Target, thioredoxin from Actinomycetes: MAPKPVDALTETAFPDRVLAAETPVLIQFWAPWCAPCRMMTPIVEQIAEEQKGHLDVVKVNVDDEPALAIQHGVSSIPAFIVYADGERKEQWVGASPKPVLERTLAAYLR

Starting antibody Fv (heavy chain H: and light chain L:, each numbered sequentially): VH: QVQLQESGPGLVKPSQTLSLTCSFSGFSFSTDQVFAGWIRQPSGKGLEWLAYIFYGGSTDYNPSLKSRLTISKDTSKNQVSLKITSVTAADTAVYFCARLDTYAFDYWGQGTLVTVSS VL: DIQMTQSTSSLSASVGDRVTITCRASQRISRGLAWYQQKPGKAVKLLIYYASRLASGVPSRFSGSGSGTDYTLTISSLQQEDFATYFCQQLYYLPYTFGQGTKLEIK

This is the structural model for those sequences.
């Protein structure tokens, strides 16, 4: 069964969905015009399904949510941020293969 | 210095398969995590996107031509190839390869002319 | 498919002039737009990406603007080497599509 699309995150939802979250949150900053972002879509969807209950995955369209992108210093996409316990734990830029992304996330999965 | 160079047959007869190769220097397809794509321009006409391939192997094709196109890569040679089957005079064009990043086709080759002549 | 329209196919201007080239998309493209310069026998050169960002090595006399469906490329003081054909391209939806080009001729 194909993984479900990752939920879109808005500025108004950010405090409840990310800062107050009980599990780590992976945020992908993306846009429709970003080819490497499109390549990451199936990867992040697969990880979200595989890590259900242990990691929440959301995405931010930088054209719809410019304040979130500015707030996090996102100037290049795709960009990724891990939040845990209301704190930003990691931030990086660039598409990557699924195993590379999984290794980065492993430190934050409990 | 990033450079791309197209290599092609020059002349192809109708109904044959057109094969093109793009060679890269100044970056590595496998380590720079980019796409390579093909764009063509018939004489005196506009640019038409054909296909791209990600270093990981994922591809997209222009739907109007998809049944005749195959893009492939040879990462060890830093090369990308395009095949177009069943060519006609409408496939006569200058063919460009170009690197695609997040935003745009940022580096292009000089193009190679392919003429389909009966 | 998204159609990209450059209403002017040819434009004549003198060295030192301010030149504006326009591009219209058939639907909103959220600034997913690039401008390219093409000279005969040369590799195509990226000028502007994300509608308004200047590509590396491109002279500052080039600038881009616009949003939604309407985009412009401006050359603030035309130089002799700017004789070329200019294309816009949308990157919002596949297939990628280009404007038909505007040929800039120096008087």
């Amino acid at each position: 069964m194909a993984p479900k699309p990752v939920d879109a995150l808005t500025e108004t939802a950010f405090p409840d969905r990310v800062l107050a979250a009980e599990t780590p949150v992976l945020i992908q900053f993306w846009a429709p015009w970003c080819a490497p972002c499109r390549m990451m879509t199936p990867i992040v969807e697969q990880i979200a399904e595989e890590q259900k209950g242990h990691l929440d995955v959301v995405k931010v369209n930088v054209d719809d949510e410019p304040a979130l992108a500015i707030q996090h210093g996102v100037s290049s996409i795709p960009a990724f941020i891990v939040y845990a316990d209301g704190e930003r734990k990691e931030q990086w830029v660039g598409a990557s293969p699924k195993p590379v992304l999984e290794r980065t996330l492993a430190a934050y999965l409990r | 210095q990033v450079q791309l160079q197209e290599s092609g047959p020059g002349l192809v007869k109708p109904s044959q398969t057109l094969s093109l190769t793009c060679s890269f220097s100044g970056f590595s397809f496998s380590t720079d995590q980019v796409f390579a794509g093909w764009i063509r321009q018939p004489s005196g006409k506009g640019l038409e996107w054909l296909a791209y391939i990600f270093y990981g192997g994922s591809t997209d094709y222009n739907p109007s031509l998809k049944s005749r196109l195959t893009i492939s890569k040879d990462t060890s040679k830093n090369q990308v190839s395009l095949k177009i089957t069943s060519v006609t005079a409408a496939d006569t064009a200058v063919y460009f390869c170009a690197r695609l990043d997040t935003y745009a086709f940022d580096y292009w080759g000089q193009g190679t002319l392919v003429t389909v002549s009966s | 498919d998204i159609q990209m329209t450059q209403s002017t196919s040819s434009l004549s201007a003198s060295v030192g002039d301010r030149v504006t080239i326009t591009c219209r998309a058939s639907q909103r493209i959220s600034r997913g737009l690039a401008w390219y310069q093409q000279k005969p026998g040369k590799a195509v050169k990226l000028l502007i990406y994300y509608a308004s960002r200047l590509a590396s090595g491109v002279p500052s006399r080039f600038s881009g603007s616009g949003s939604g469906t309407d985009y412009t490329l401006t050359i603030s003081s035309l130089q002799q080497e700017d004789f070329a054909t200019y294309f816009c391209q949308q990157l919002y939806y596949l297939p990628y599509t280009f404007g038909q080009g505007t040929k800039l001729e120096i008087k």

All structures and binding changes described here were predicted by computation, and none was observed in an experiment.

When trial 1 introduced H:Y55W into the starting design, predicted binding declined. The tyrosine, in CDR-H2, had only grazed target P97. The larger tryptophan could not be placed with confidence, so no contacts were available to explain the loss. The starting design remained the current lead.

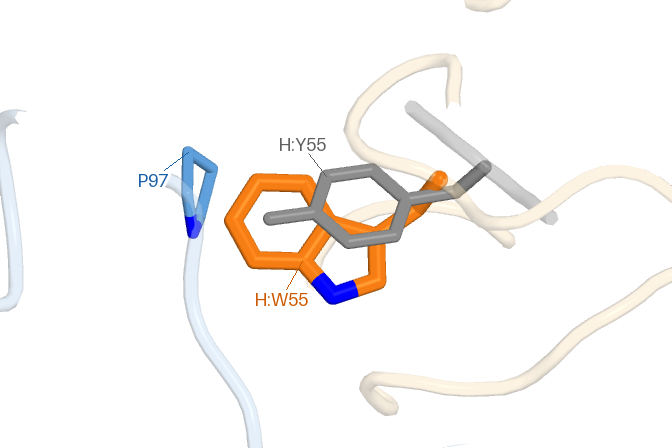
H:Y55W beside target P97, with the old side chain in gray, the new one in orange and the target in blue. Here and below, any dashes link polar atoms that lie close in one sampled model; a bond that most other predictions lack is treated as absent in the text.

Trial 2 compared H:Y55L with the current lead, and the computed outcome was negative for binding. Leucine kept a hydrophobic side chain but gave up the ring and hydroxyl, and its placement was also uncertain. With both a larger and a smaller replacement disfavored, tyrosine seemed to matter more than its faint contact with target P97 suggested.

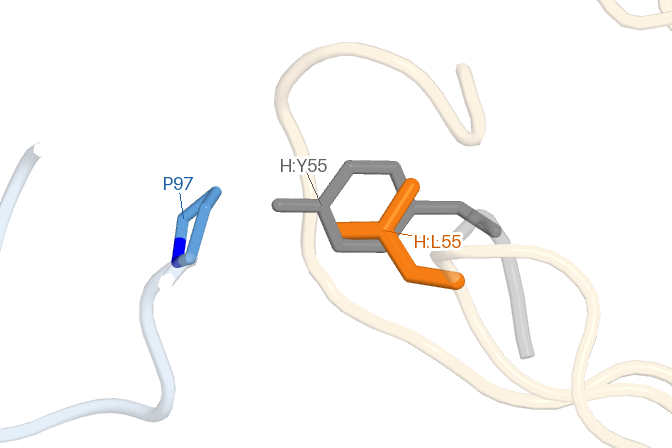
H:Y55L laid onto the earlier design's pose, with target P97.

In trial 3, H:Y52E was expected to weaken the complex. This CDR-H2 tyrosine lay at the edge of contact with target R38. Glutamate can pair with arginine, but no reliable pose emerged to support such a salt bridge. Losing the aromatic ring may have cost more than the charge could return.

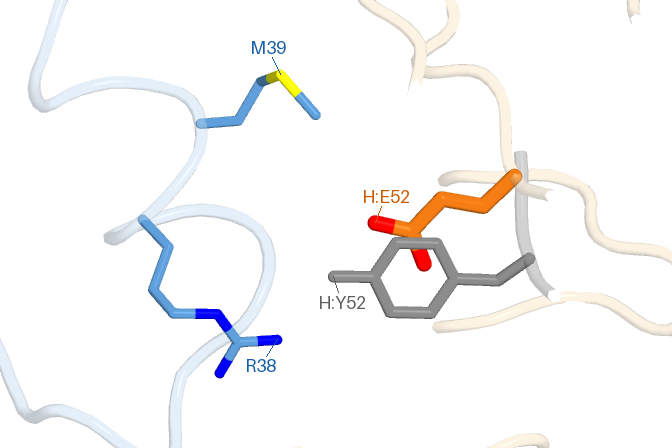
H:Y52E with target R38 and M39.

When H:T102V was introduced in trial 4, modelled binding fell. In CDR-H3, the threonine had packed against target C34 and I77 and formed a hydrogen bond to the I77 backbone. Valine has nearly the same shape but carries a methyl in place of the hydroxyl. That pointed to the hydrogen bond as the likely loss, although the variant's geometry was unresolved.

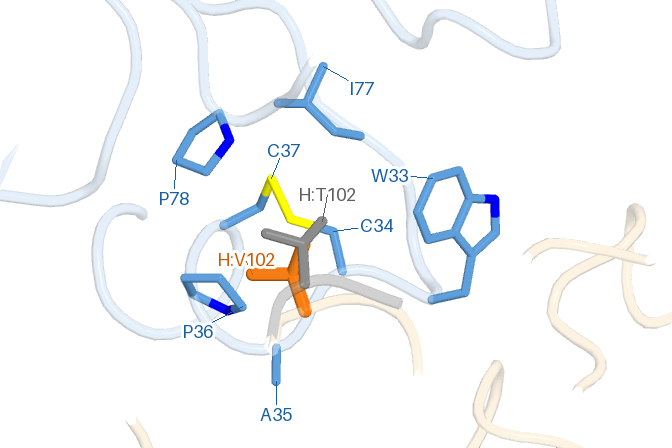
H:T102V laid onto the earlier design's pose, with target W33 through C37, I77 and P78.

For trial 5, the computed effect of H:T102D on binding was negative. Aspartate, which had no dependable pose, is polar but normally cannot donate a hydrogen bond, and its charge would be costly to bury against target C34 and I77. Together with valine, it suggested a preference for a small, neutral side chain bearing a hydroxyl. Threonine was retained.

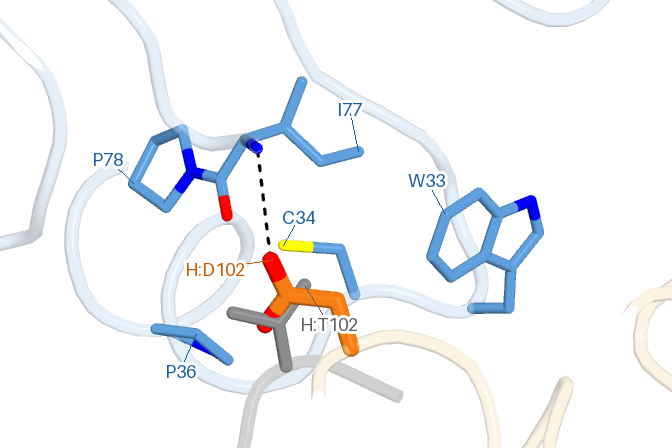
H:T102D with target W33, C34, P36, I77 and P78.

In trial 6, L:L91S was expected to strengthen the complex. The CDR-L3 leucine had made only glancing contact with target P32, W33 and R38. With serine there, the residue's backbone formed a hydrogen bond to target R38, and L:L94 came to rest against the same arginine. The smaller side chain probably let the loop settle more closely around it. The mutation was carried forward.

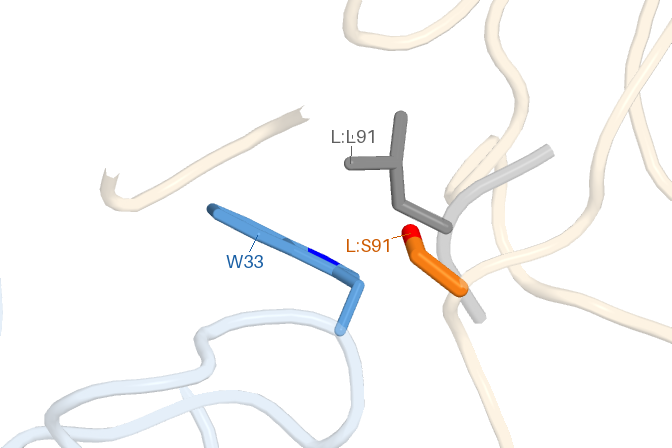
L:L91S beside target W33.

When trial 7 brought H:Y103R into the current lead, predicted binding dropped sharply. The CDR-H3 tyrosine had packed against target W33, whereas arginine could not be positioned reliably. Although arginine can stack on tryptophan, a flexible, charged chain was apparently a poor substitute for the rigid ring here, and tyrosine stayed.

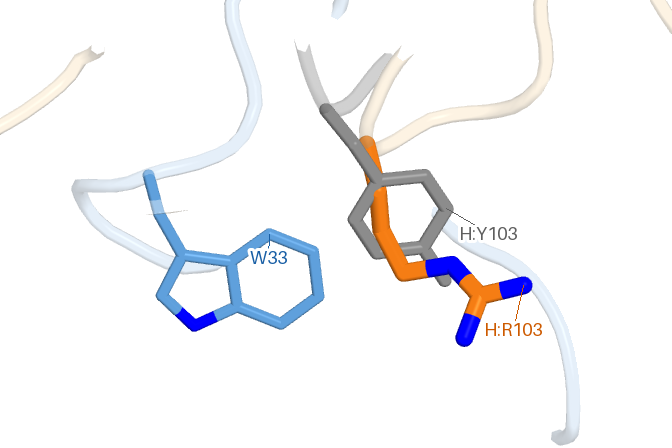
H:Y103R beside target W33.

Trial 8 set H:G56F against the current lead, and the computed outcome was strongly positive for binding. Glycine at this CDR-H2 position had made no stable contact, while phenylalanine lay against target I43, A95, S96 and P97. In addition, H:F54 gained packing with target P36, and H:Y55 formed a hydrogen bond to the backbone of target A95. The ring appeared both to cover a largely nonpolar patch and to steady its own loop. H:G56F joined L:L91S in the current lead.

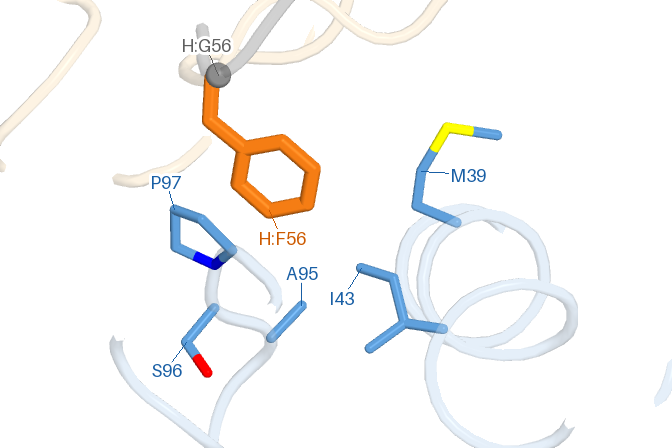
H:G56F with target M39, I43, A95, S96 and P97.

In trial 9, H:F35W was expected to weaken the complex considerably. The CDR-H1 phenylalanine had sat against A35, P36 and M39 on a target helix. No trustworthy pose was obtained for tryptophan, so crowding by its larger ring was plausible but not shown. The mutation was set aside.

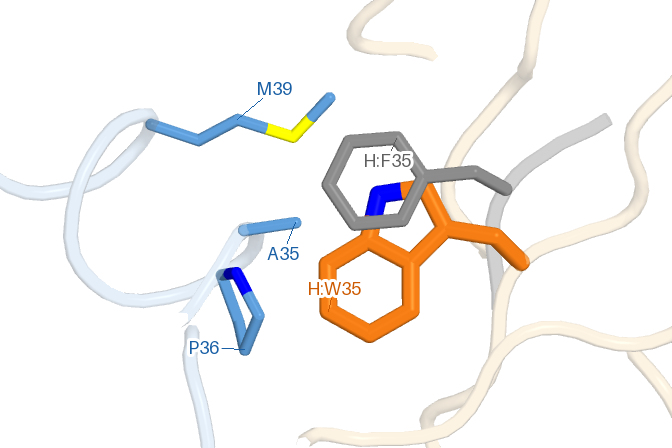
H:F35W with target A35, P36 and M39.

When H:S58T was introduced in trial 10, predicted binding declined. Serine in CDR-H2 had packed against target M39, but threonine only brushed it. The added methyl thus brought less contact, perhaps because a branch so near the backbone prevented the close approach that serine allowed. The current lead was unchanged.

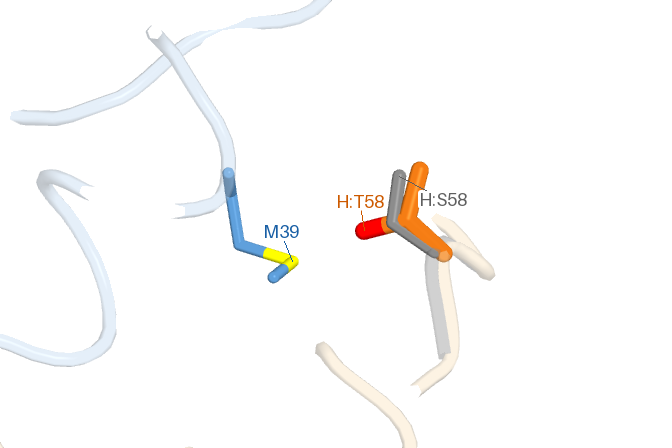
H:S58T beside target M39.

Computed against the current lead in trial 11, H:F56M was unfavorable for binding. Methionine preserved the contacts with target S96 and P97 but lost those with I43 and A95. Hydrophobic character alone seemed insufficient, since the narrow, flexible chain covered less of the patch than the flat ring. Phenylalanine was kept.

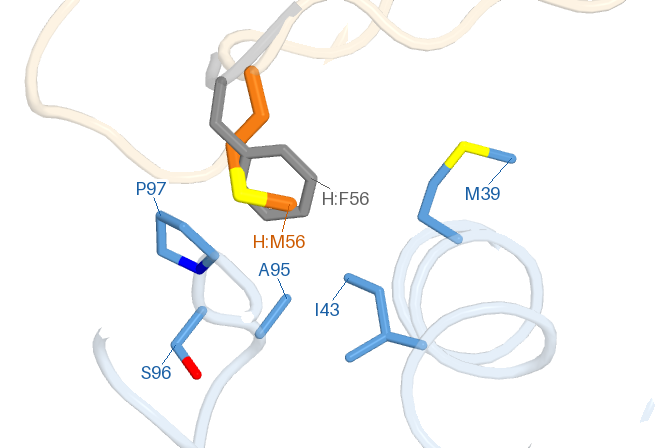
H:F56M with target M39, I43, A95, S96 and P97.

In trial 12, H:Y55D was expected to loosen the complex. Tyrosine's hydrogen bond to the backbone of target A95 disappeared, and aspartate formed no lasting contact of its own. H:F54 also lost target P36, and H:F56 lost target I43. This suggested that tyrosine helped hold CDR-H2 in shape, which would also fit the earlier tryptophan and leucine results. It was again retained.

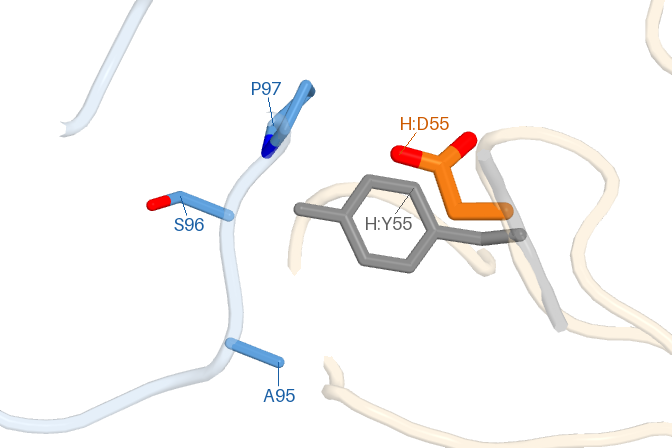
H:Y55D with target A95, S96 and P97.

When trial 13 introduced H:S58Y, modelled binding weakened. Tyrosine still packed against target M39, and H:F56 gained contact with that residue too. However, H:Y52 lost target M39, H:F54 lost target P36, and H:Y55 lost its hydrogen bond to target A95. As with threonine, extra bulk seemed poorly tolerated, here at the neighbors' expense, and serine stayed.

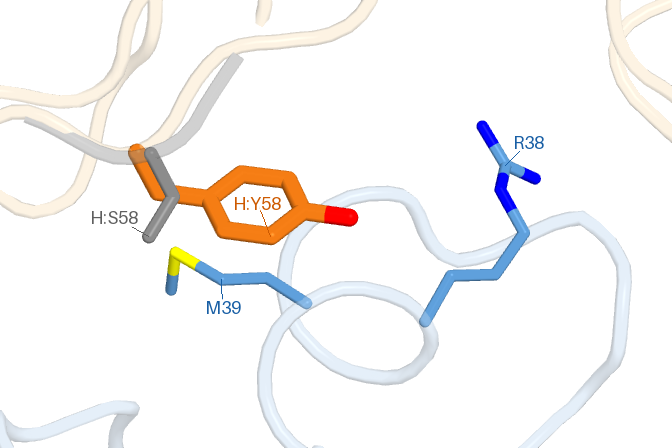
H:S58Y with target R38 and M39.

Trial 14 compared L:L94W with the current lead, and the computed outcome was strongly negative for binding. This CDR-L3 leucine had rested against target R38 since L:L91S was adopted. Tryptophan's position was left uncertain, but its bulk may have disturbed the close arrangement of the loop around that arginine. Leucine was kept.

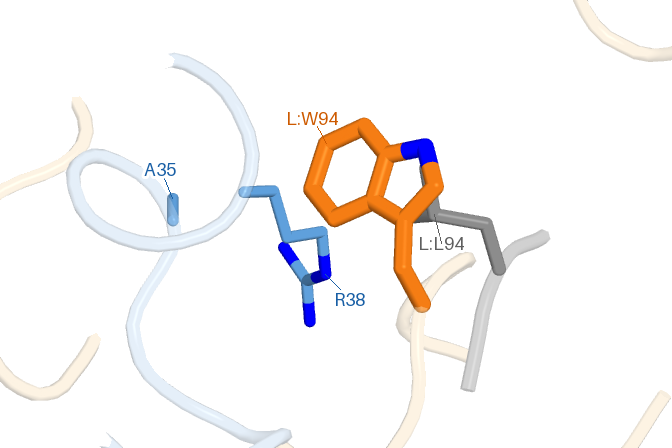
L:L94W laid onto the earlier design's pose, with target A35 and R38.

In trial 15, L:Y93E was expected to strengthen the complex. Neither tyrosine nor glutamate at this CDR-L3 position touched the target consistently, and the only contact change was that H:S58 no longer packed against target M39. The contacts therefore did not explain the gain. The mutation was carried into the current lead.

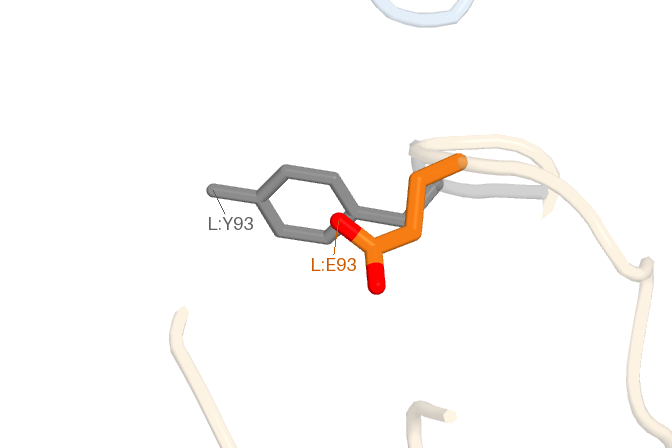
L:Y93E, with no target residue close enough to be drawn.

When trial 16 introduced H:F35W into the current lead, now carrying L:Y93E, predicted binding again fell steeply. This time tryptophan could be placed, and it kept target A35 and P36 but lost M39. H:S58 regained target M39, yet H:F54 lost target P36, and both the H:Y55 hydrogen bond and the H:F56 packing at target A95 disappeared. The larger ring probably disturbed the seating of CDR-H2, and it was not adopted.

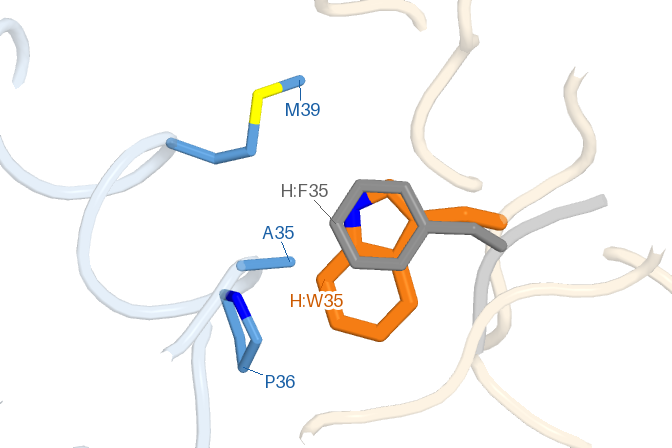
H:F35W with target A35, P36 and M39.

The best design overall was L:L91S + H:G56F + L:Y93E, predicted to bind far better than the start: VH: QVQLQESGPGLVKPSQTLSLTCSFSGFSFSTDQVFAGWIRQPSGKGLEWLAYIFYFGSTDYNPSLKSRLTISKDTSKNQVSLKITSVTAADTAVYFCARLDTYAFDYWGQGTLVTVSS VL: DIQMTQSTSSLSASVGDRVTITCRASQRISRGLAWYQQKPGKAVKLLIYYASRLASGVPSRFSGSGSGTDYTLTISSLQQEDFATYFCQQSYELPYTFGQGTKLEIK

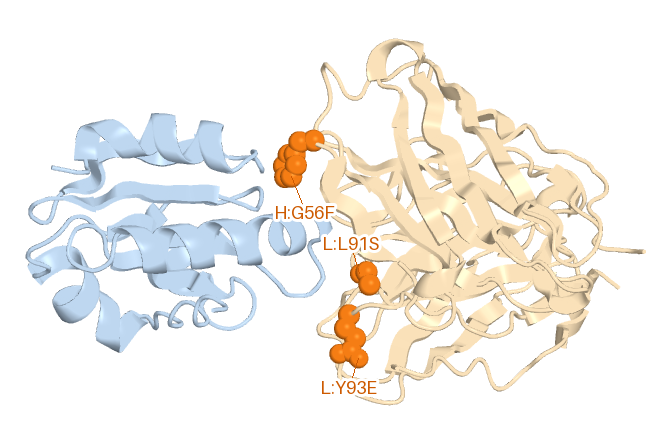
The whole final complex, with the target in pale blue, the binder in pale orange and side chains that differ from the start as orange spheres.

In this confidently modelled interface, the predictions favored aromatic coverage of the target helix at A35, P36 and M39 and of the target loop from A95 to P97. H:F35, H:Y52 and H:F54 covered the helix. H:F54 and H:F56 packed against the loop, while H:Q33 and H:Y55 formed hydrogen bonds to the backbone of target A95. Phenylalanine at H:56 gave the largest predicted gain and was preferred to methionine.

Around target R38, the predictions favored a small serine at L:91 and leucine at L:94, with hydrogen bonds from the L:S91 backbone, L:Y96 and H:Y52. Tyrosines also met the nearby target loops: H:Y103 and L:Y50 lay against target W33, L:Y92 lay against target P32, and L:Y50 formed a hydrogen bond to target D63. Threonine was preferred at H:102, where it still touched target C34, although its initial contacts with target I77 were absent from the final model. Glutamate was favored at L:93 without any steady contact.

The predictions argued most strongly against tryptophan at H:35 or L:94 and arginine at H:103. They also disfavored enlarging H:S58, each replacement tried for H:Y55, valine at H:102, and acidic residues at H:52 or H:102. Added bulk was favored only at H:56, where a glycine had left target surface uncovered.